Student: The target is a YjdM C-terminal domain-containing protein, possibly just one domain of it. Its sequence is: MDVKDSNGNLLAEGDSVTLIKDLKVKGSSLTLKRGTVVKNIRLTNSPAEIEGRAGGSTMVLKTEFLKKA

The binder is a nanobody that starts as: EVQLVESGGGLVQPGRSLTLSCAASGSTIRYGVMGWYRQAPGKQRELVAAILGSSTYDADSVKGRFTISRDNAKNSIYLQMNSLRPEDTALYYCAYIALNSDDPAYWGQGTQVTVSS

Folding the sequences together gives this model.
Amino acid sequence: MDVKDSNGNLLAEGDSVTLIKDLKVKGSSLTLKRGTVVKNIRLTNSPAEIEGRAGGSTMVLKTEFLKKA
Amino acid sequence: EVQLVESGGGLVQPGRSLTLSCAASGSTIRYGVMGWYRQAPGKQRELVAAILGSSTYDADSVKGRFTISRDNAKNSIYLQMNSLRPEDTALYYCAYIALNSDDPAYWGQGTQVTVSS
């Protein structure tokens, strides 16, 4: 199973990715800003997402919002 | 599968305080964004407070009165509600929030808070 970033580049355990757009909690001021770097990612059972630390917490992030750093 | 169970609601007089609790079960919470919504009769559900890592949000209507917190060891979030007003009367839901989505990924069943003389 291949996990690819928003540009089609292959992602692997331990890679770093960068957010390509702001990701927000709708209805609030809470936002993960475009350009945020997520280091040491973990792969999941889904090719469309990864797990990593952002905003001080572990997050599941969609690969369509990420580019390989 | 994640299940969210709210507790701590009740009937209280204006000016009093309540603490709501939300316990997650079924699996370890891996998403870092949780929050509280409320729905008053005849109104749409509204976001009251949310927590993302160490950052928090609270709606203008509750700012300075409600405080969200999280205990990752207990897989739980809390809402401290001070200086309660009749306008705070609603069914309060704990939620696991998906980023860039109009709808949370998971909801609890809700706990009723009624503020009345």
């Amino acid at each position: 199973m291949d996990v690819k970033d928003s540009n089609g580049n292959l992602l692997a355990e331990g890679d770093s990715v960068t957010l390509i757009k702001d990701l927000k909690v709708k209805g609030s001021s809470l936002t993960l800003k475009r350009g945020t770097v997520v280091k040491n990612i973990r792969l999941t059972n889904s090719p469309a997402e990864i797990e990593g630390r952002a905003g001080g917490s572990t997050m599941v992030l969609k690969t369509e919002f990420l580019k390989k750093a | 599968e994640v299940q969210l169970v709210e507790s701590g609601g009740g009937l209280v007089q204006p000016g009093r305080s309540l603490t709501l609790s939300c316990a997650a079960s079924g699996s370890t919470i891996r998403y870092g964004v949780m929050g509280w919504y409320r729905q008053a009769p005849g109104k749409q559900r509204e976001l009251v407070a949310a927590i993302l890592g160490s950052s928090t949000y609270d709606a203008d209507s509750v700012k300075g009165r409600f405080t969200i917190s999280r205990d990752n060891a207990k897989n739980s979030i809390y809402l401290q509600m001070n200086s309660l007003r009749p306008e705070d009367t609603a069914l309060y839901y704990c939620a696991y929030i998906a980023l860039n989505s109009d709808d949370p990924a998971y909801w609890g069943q809700g706990t009723q808070v009624t503020v009345s003389s």

What site does it cover?

Tutor: With each chain numbered sequentially, the site comprises a target loop around K21 to L32 and a strand around T58 to V60, with E51 nearby. The binder's CDR1 lies along the strand, while CDR2 and CDR3 meet the loop's hydrophobic side chains and exposed backbone. All the structures and binding outcomes here are computed, and no experiment supports them.

Student: Each candidate is compared with the parent sequence, the best design so far. What do R30Q and N100S do?

Tutor: Predicted affinity falls. In the parent sequence, binder R30 forms a salt bridge with target E51, and binder N100 hydrogen-bonds to the backbone of target D22 and K24. Removing the charge and shortening residue 100 could weaken both, but the candidate cannot be placed reliably.

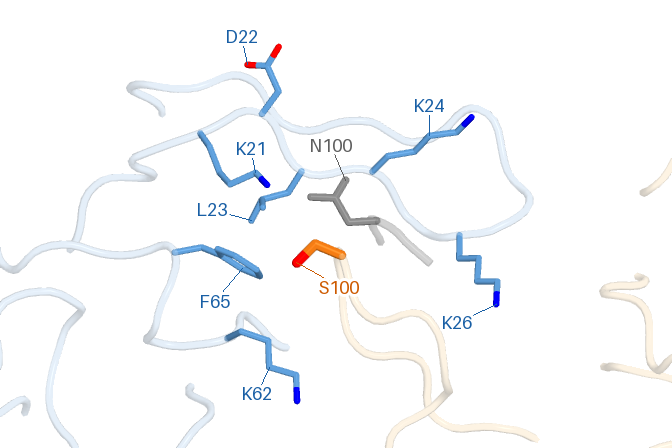
N100S is shown with the old side chain gray, the new one orange, and target residues including D22, L23 and K24 blue. In every panel, a dashed line is a polar contact in that particular model; the text counts only contacts that most of the models share.

Student: What about Y31S with N100D?

Tutor: Predicted affinity is about level, so the parent sequence stays. Binder Y31 rests against target V60, which serine would cover less well, while aspartate keeps the shape of binder N100 and adds a charge. Without a dependable model, it is unclear whether their effects cancel or are both small.

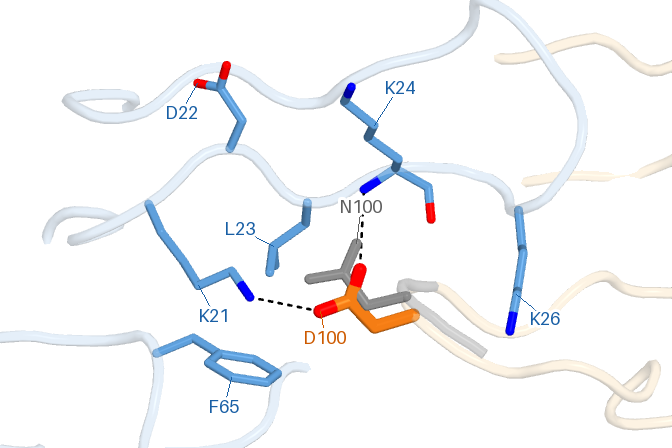
N100D is shown beside target K21, D22, L23 and K24.

Student: And S55R with A98I?

Tutor: Predicted affinity rises sharply, and both mutations join the parent sequence. Binder S55 only grazes target L30, whereas R55 hydrogen-bonds to the backbone of target T31. Binder A98 has no lasting contact, whereas I98 lies against target V60 and K62. Both longer side chains seem to reach unused surface, though neither can take the credit alone. Meanwhile, binder Y31 leaves target V60 and gains a backbone hydrogen bond to target S57.

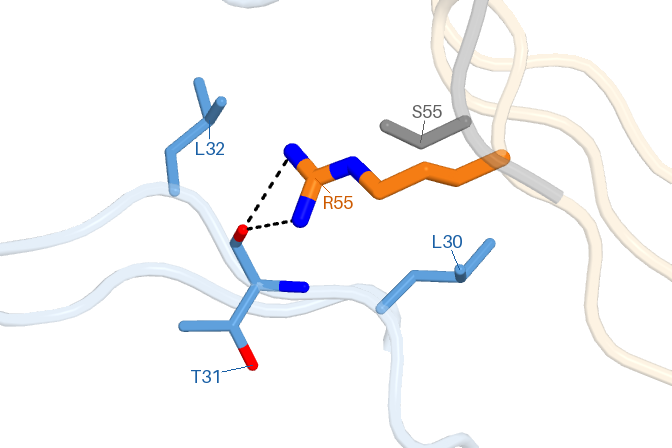
S55R appears with target L30, T31 and L32.

Student: How do V33A and N100D fare?

Tutor: They lower predicted affinity. Binder V33 sits against target M59, a contact that alanine loses. Binder D100 gains a salt bridge to target K21 but gives up contact with target F65 and a hydrogen bond to target K24. The lost hydrophobic contact may outweigh the new charge pair.

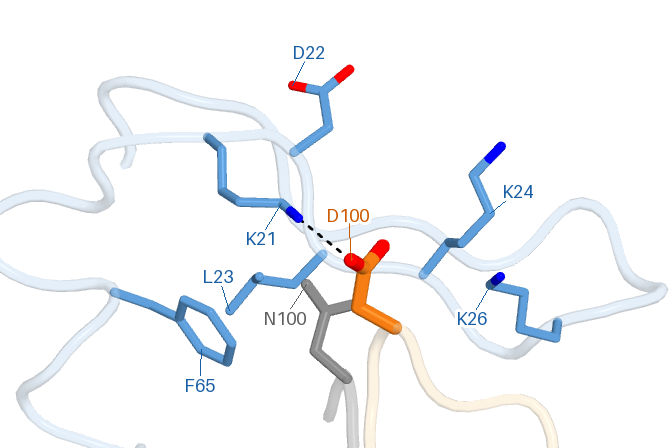
N100D is drawn with target K21, L23, K24 and F65.

Student: Suppose N100D comes with Y31H instead?

Tutor: Predicted affinity holds roughly steady, and neither mutation is kept. Binder H31 preserves the bond to target S57, which uses the binder's backbone. Binder D100 keeps the asparagine's contacts and adds the salt bridge to target K21, with no evident net benefit. That makes V33A the likelier cause of the previous fall.

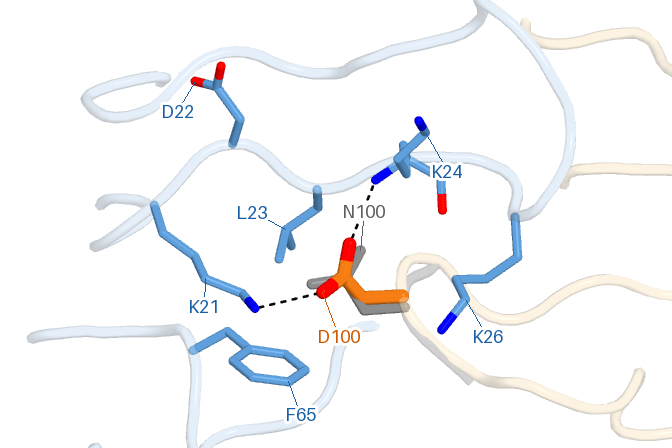
Target K21, L23, K24 and F65 surround N100D.

Student: And N100D with Y31L?

Tutor: This pair raises predicted affinity and is carried forward. Binder D100 again pairs with target K21. Binder L31 loses the bond to target S57 and only brushes S57 and T58, while binder R30 settles against target T58. Only position 31 differs from the previous candidate, so leucine is favored over histidine, although its own contacts do not explain why.

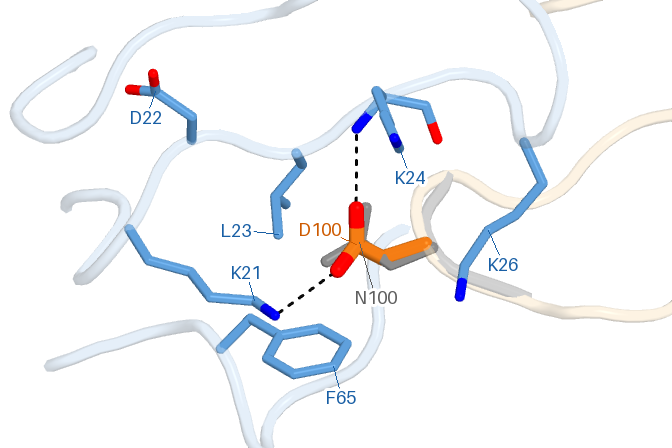
N100D is shown near target K21 to K24 and F65.

Student: What happens with R30N and the reversal D100N?

Tutor: Predicted affinity rises, giving a new parent sequence. Binder R30 by now has no salt bridge to target E51, and N30 hydrogen-bonds to that glutamate while staying against target T58. Binder N100 loses the salt bridge to target K21 but keeps the other contacts. New hydrogen bonds also link binder S54 to target G55, backbone to backbone, and binder S101 to target K62. A compact amide at 30 may let the loops seat better, though its effect is not isolated.

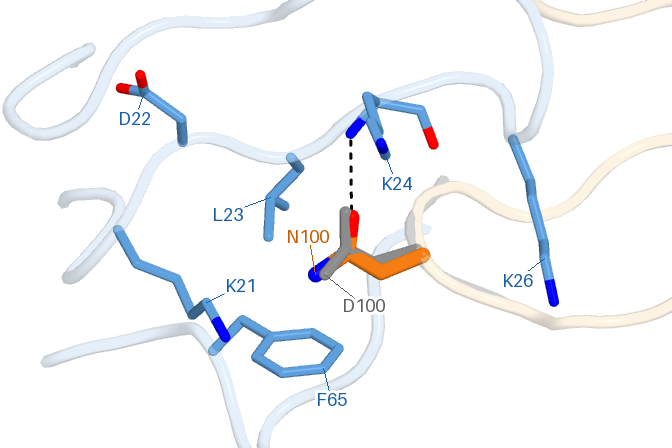
D100N appears with target K21, L23, K24 and F65.

Student: What follows from Y96L and S101Y?

Tutor: A fall in predicted affinity. Binder residue 96 skims target V60 either way. Binder Y101 trades serine's hydrogen bond to target K62 for contact with K62 and F65 and a bond to target E64. However, the bonds from binder N30 to target E51 and binder S54 to target G55 disappear, so accommodating the ring may shift the other loops.

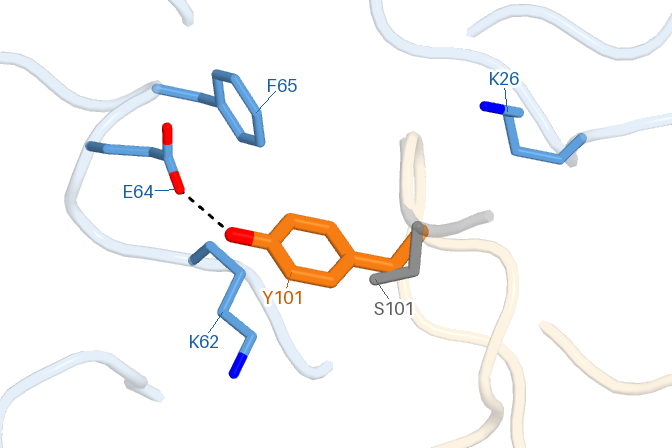
S101Y is drawn with target K62, E64 and F65.

Student: How about A50G with Y57R?

Tutor: Predicted affinity falls steeply. Binder Y57 lies across target S28 and L30 and hydrogen-bonds to the backbone of target G27, while binder A50 lightly meets target V25 and L30. Arginine may replace the flat ring poorly, and glycine may loosen CDR2, but no trustworthy arrangement emerges to confirm either idea.

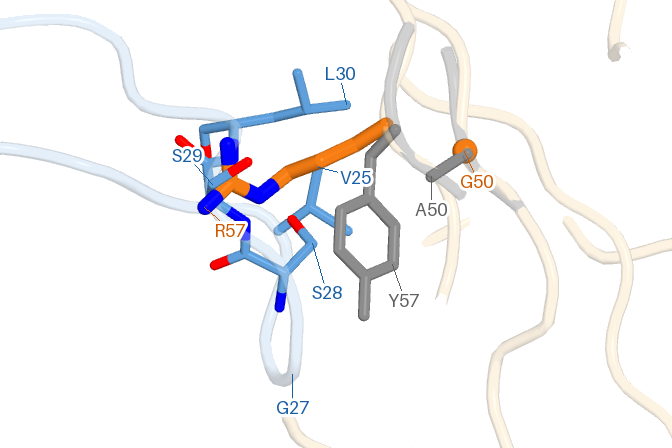
Y57R and A50G are overlaid on the parent's pose beside target V25, G27, S28 and L30.

Student: And N30Q with I51Y?

Tutor: There is a large drop in predicted affinity, and the new contacts are uncertain. Glutamine lengthens the binder side chain that bonds to target E51. Binder I51 has only marginal contact with target L30, so a tyrosine there might instead disturb the nanobody's own packing.

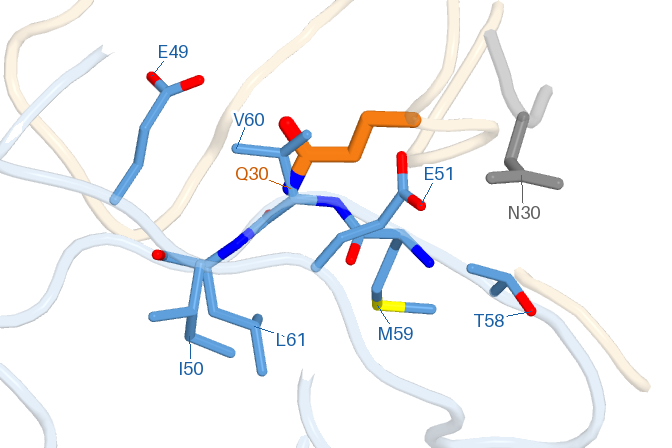
N30Q is overlaid on the parent's pose near target E51, T58 and V60.

Student: What do V33F and Y96F give?

Tutor: Much lower predicted affinity. Binder F33 leaves target M59 for V25 and L30, while binder F96 spreads over target T58, M59 and V60. Binder L52 loses target L30, and binder N30 loses its bond to target E51. The rings make new contacts, apparently at the cost of an existing fit.

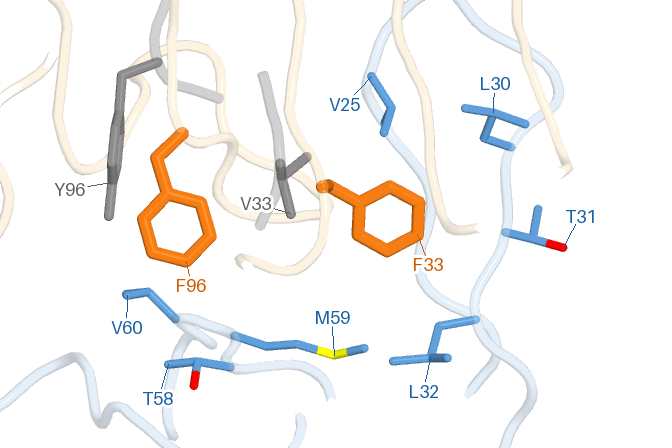
V33F and Y96F appear with target V25, L30, T58, M59 and V60.

Student: What if N30Q is paired with G32N?

Tutor: Predicted affinity falls a long way. Binder Q30 still touches target T58 but no longer bonds to target E51. Binder N32 meets target S57 and bonds to T58, yet glycine's backbone-to-backbone bond with T58 is gone. That close approach to the strand probably leaves little room for a side chain.

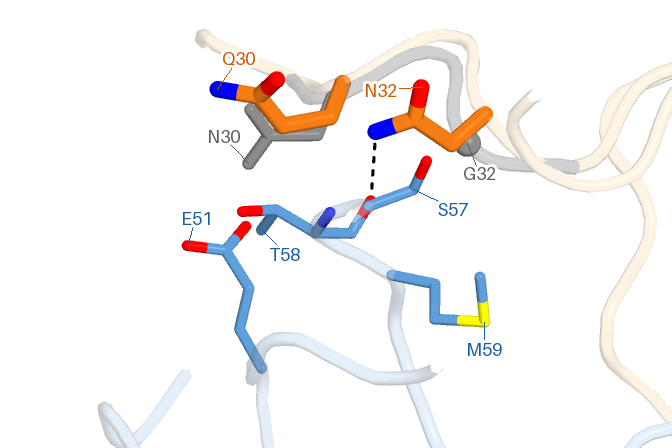
G32N and N30Q are shown with target E51, S57 and T58.

Student: And N30S with V33A?

Tutor: This candidate's predicted affinity falls. Binder S30 bonds to the backbone of target T58 instead of to E51, and binder A33 again loses target M59. Both side chains seem too short for their former partners, and both candidates containing V33A trail their parent sequence.

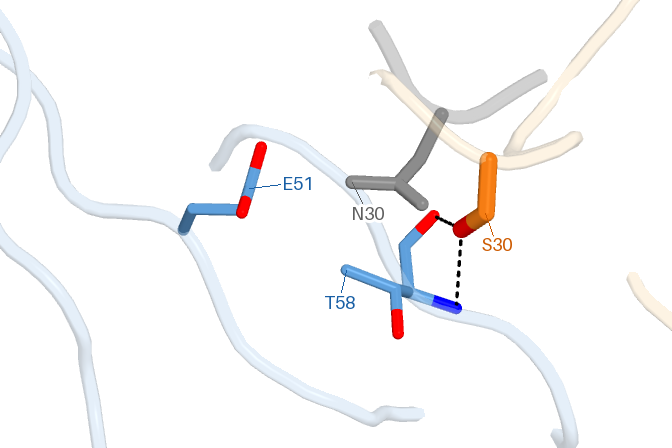
N30S is drawn beside target E51 and T58.

Student: How does Y96R with N100G compare?

Tutor: Predicted affinity goes down. Binder R96, like the tyrosine, hardly engages target V60. Binder G100 loses the hydrogen bonds to target K24 and most contact with target L23 and F65, and nearby binder I97 slips off target V25. Glycine plausibly leaves CDR3 less well anchored.

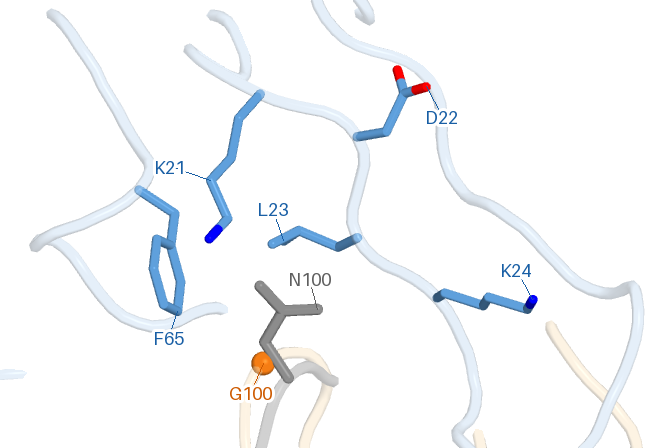
N100G appears beside target L23, K24 and F65.

Student: What about A50I and R55N?

Tutor: Together they cut predicted affinity heavily. Binder I50 makes fuller contact with target V25 and L30, but binder N55 loses the bond to target T31 and most contact with L30. Binder L52 also loses both of those target residues. Crowding at 50, insufficient reach at 55, or both could be responsible.

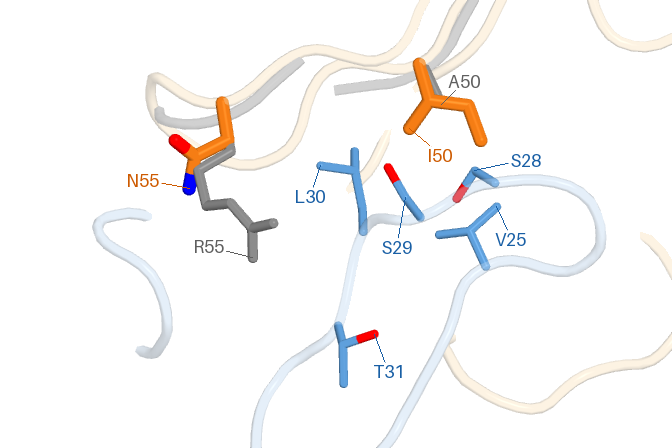
A50I and R55N are shown with target V25, L30 and T31.

Student: And N100L with S101T?

Tutor: Predicted affinity drops sharply. Binder L100 abandons target K24, moves against target V25, L32 and M59, and pairs its backbone with target K26. Binder T101 loses the bond to target K62. Leucine seems to pull CDR3 toward the hydrophobic patch, and binder N30, G32 and V33 all lose contacts in the rearranged complex.

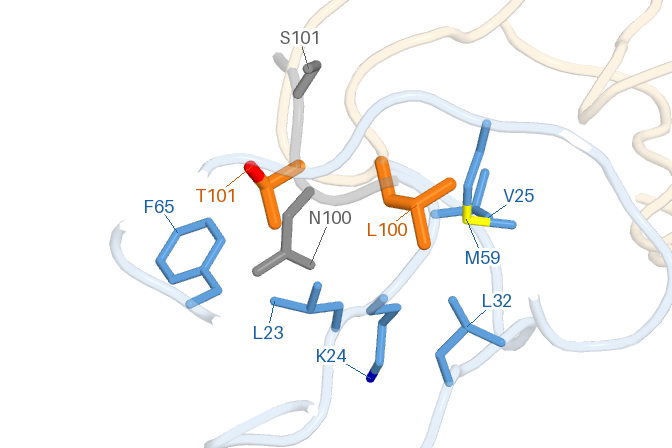
N100L and S101T are shown near target K24, V25, L32 and M59, with the old binder overlaid on the new pose.

Student: What comes of N30R and I97F?

Tutor: A steep fall in predicted affinity. Binder R30 loses the bond to target E51 and sits near target R42, where like charges may repel. Binder F97 touches target V25 just as isoleucine does, adding bulk without a new partner.

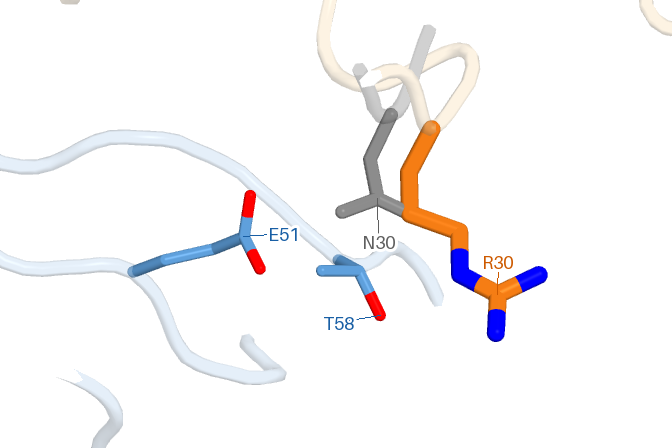
N30R appears with target E51 and T58.

Student: How do T56D and L99I do?

Tutor: Predicted affinity is far lower. Binder L99 nestles among target L23, K24, V25 and L32, where isoleucine's earlier branch may fit badly. Binder T56 just skirts target L30, so aspartate could put a charge beside a hydrophobic residue. The candidate's placement is too uncertain to tell.

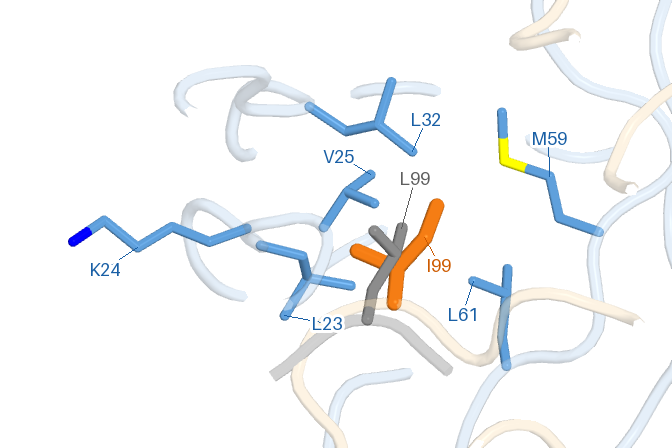
L99I is drawn among target L23, K24, V25 and L32.

Student: And L52Y with Y57V?

Tutor: Predicted affinity falls greatly. Binder L52 fits against target V25, L30, T31 and L32, where tyrosine may be too large. Valine at binder 57 lacks both the ring that covers target S28 and L30 and a hydroxyl to bond with target G27. These are inferences from the parent sequence, since this complex is not modelled with confidence.

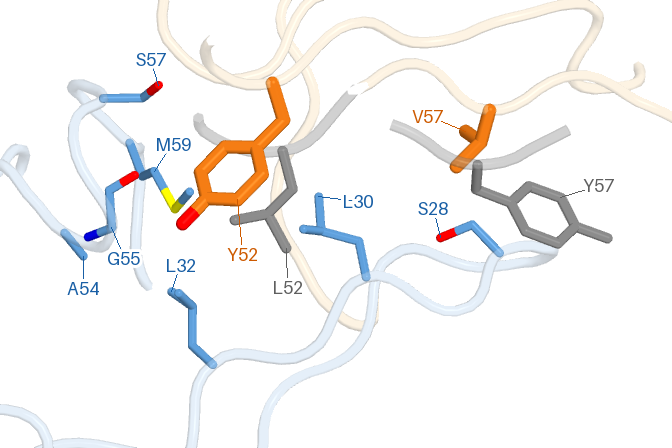
L52Y and Y57V are shown with target S28, L30 and L32.

Student: Which design is best overall?

Tutor: The one carrying R30N, Y31L, S55R and A98I, with position 100 back to asparagine. Its predicted affinity is far above the start's, and its interface is modelled confidently. Its sequence is: EVQLVESGGGLVQPGRSLTLSCAASGSTINLGVMGWYRQAPGKQRELVAAILGSRTYDADSVKGRFTISRDNAKNSIYLQMNSLRPEDTALYYCAYIILNSDDPAYWGQGTQVTVSS

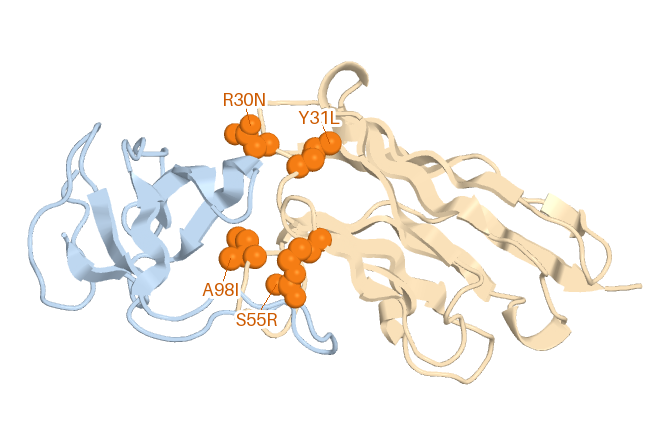
The final complex has the target pale blue, the binder pale orange, and side chains that differ from the start as orange spheres.

Student: So what does this target want from a binder?

Tutor: The predictions favor medium-sized aliphatic side chains on its hydrophobic surface. Binder L52, I97 and L99 gather around target V25, binder V33 meets target M59, and binder I98 covers target V60 and K62.

Around these, they favor hydrogen bonds to the target's backbone: binder G32 to T58, binder S54 to G55, the long binder R55 to T31, the aromatic binder Y57 to G27, and binder N100 to K24, where aspartate also fits. Short polar side chains serve the target's charges, with binder N30, S101 and D102 meeting target E51, K62 and K26 respectively. Leucine is preferred to histidine at binder 31.

Because the mutations come in pairs, individual blame is tentative. Still, the predictions argue against adding a side chain at binder 32, resizing 30, 33 or 50, enlarging 52 or 101, shortening 55, removing the ring at 57, changing the branching at 99, or putting glycine, serine or leucine at 100. They favor extra contact when the surrounding hydrogen bonds largely survive.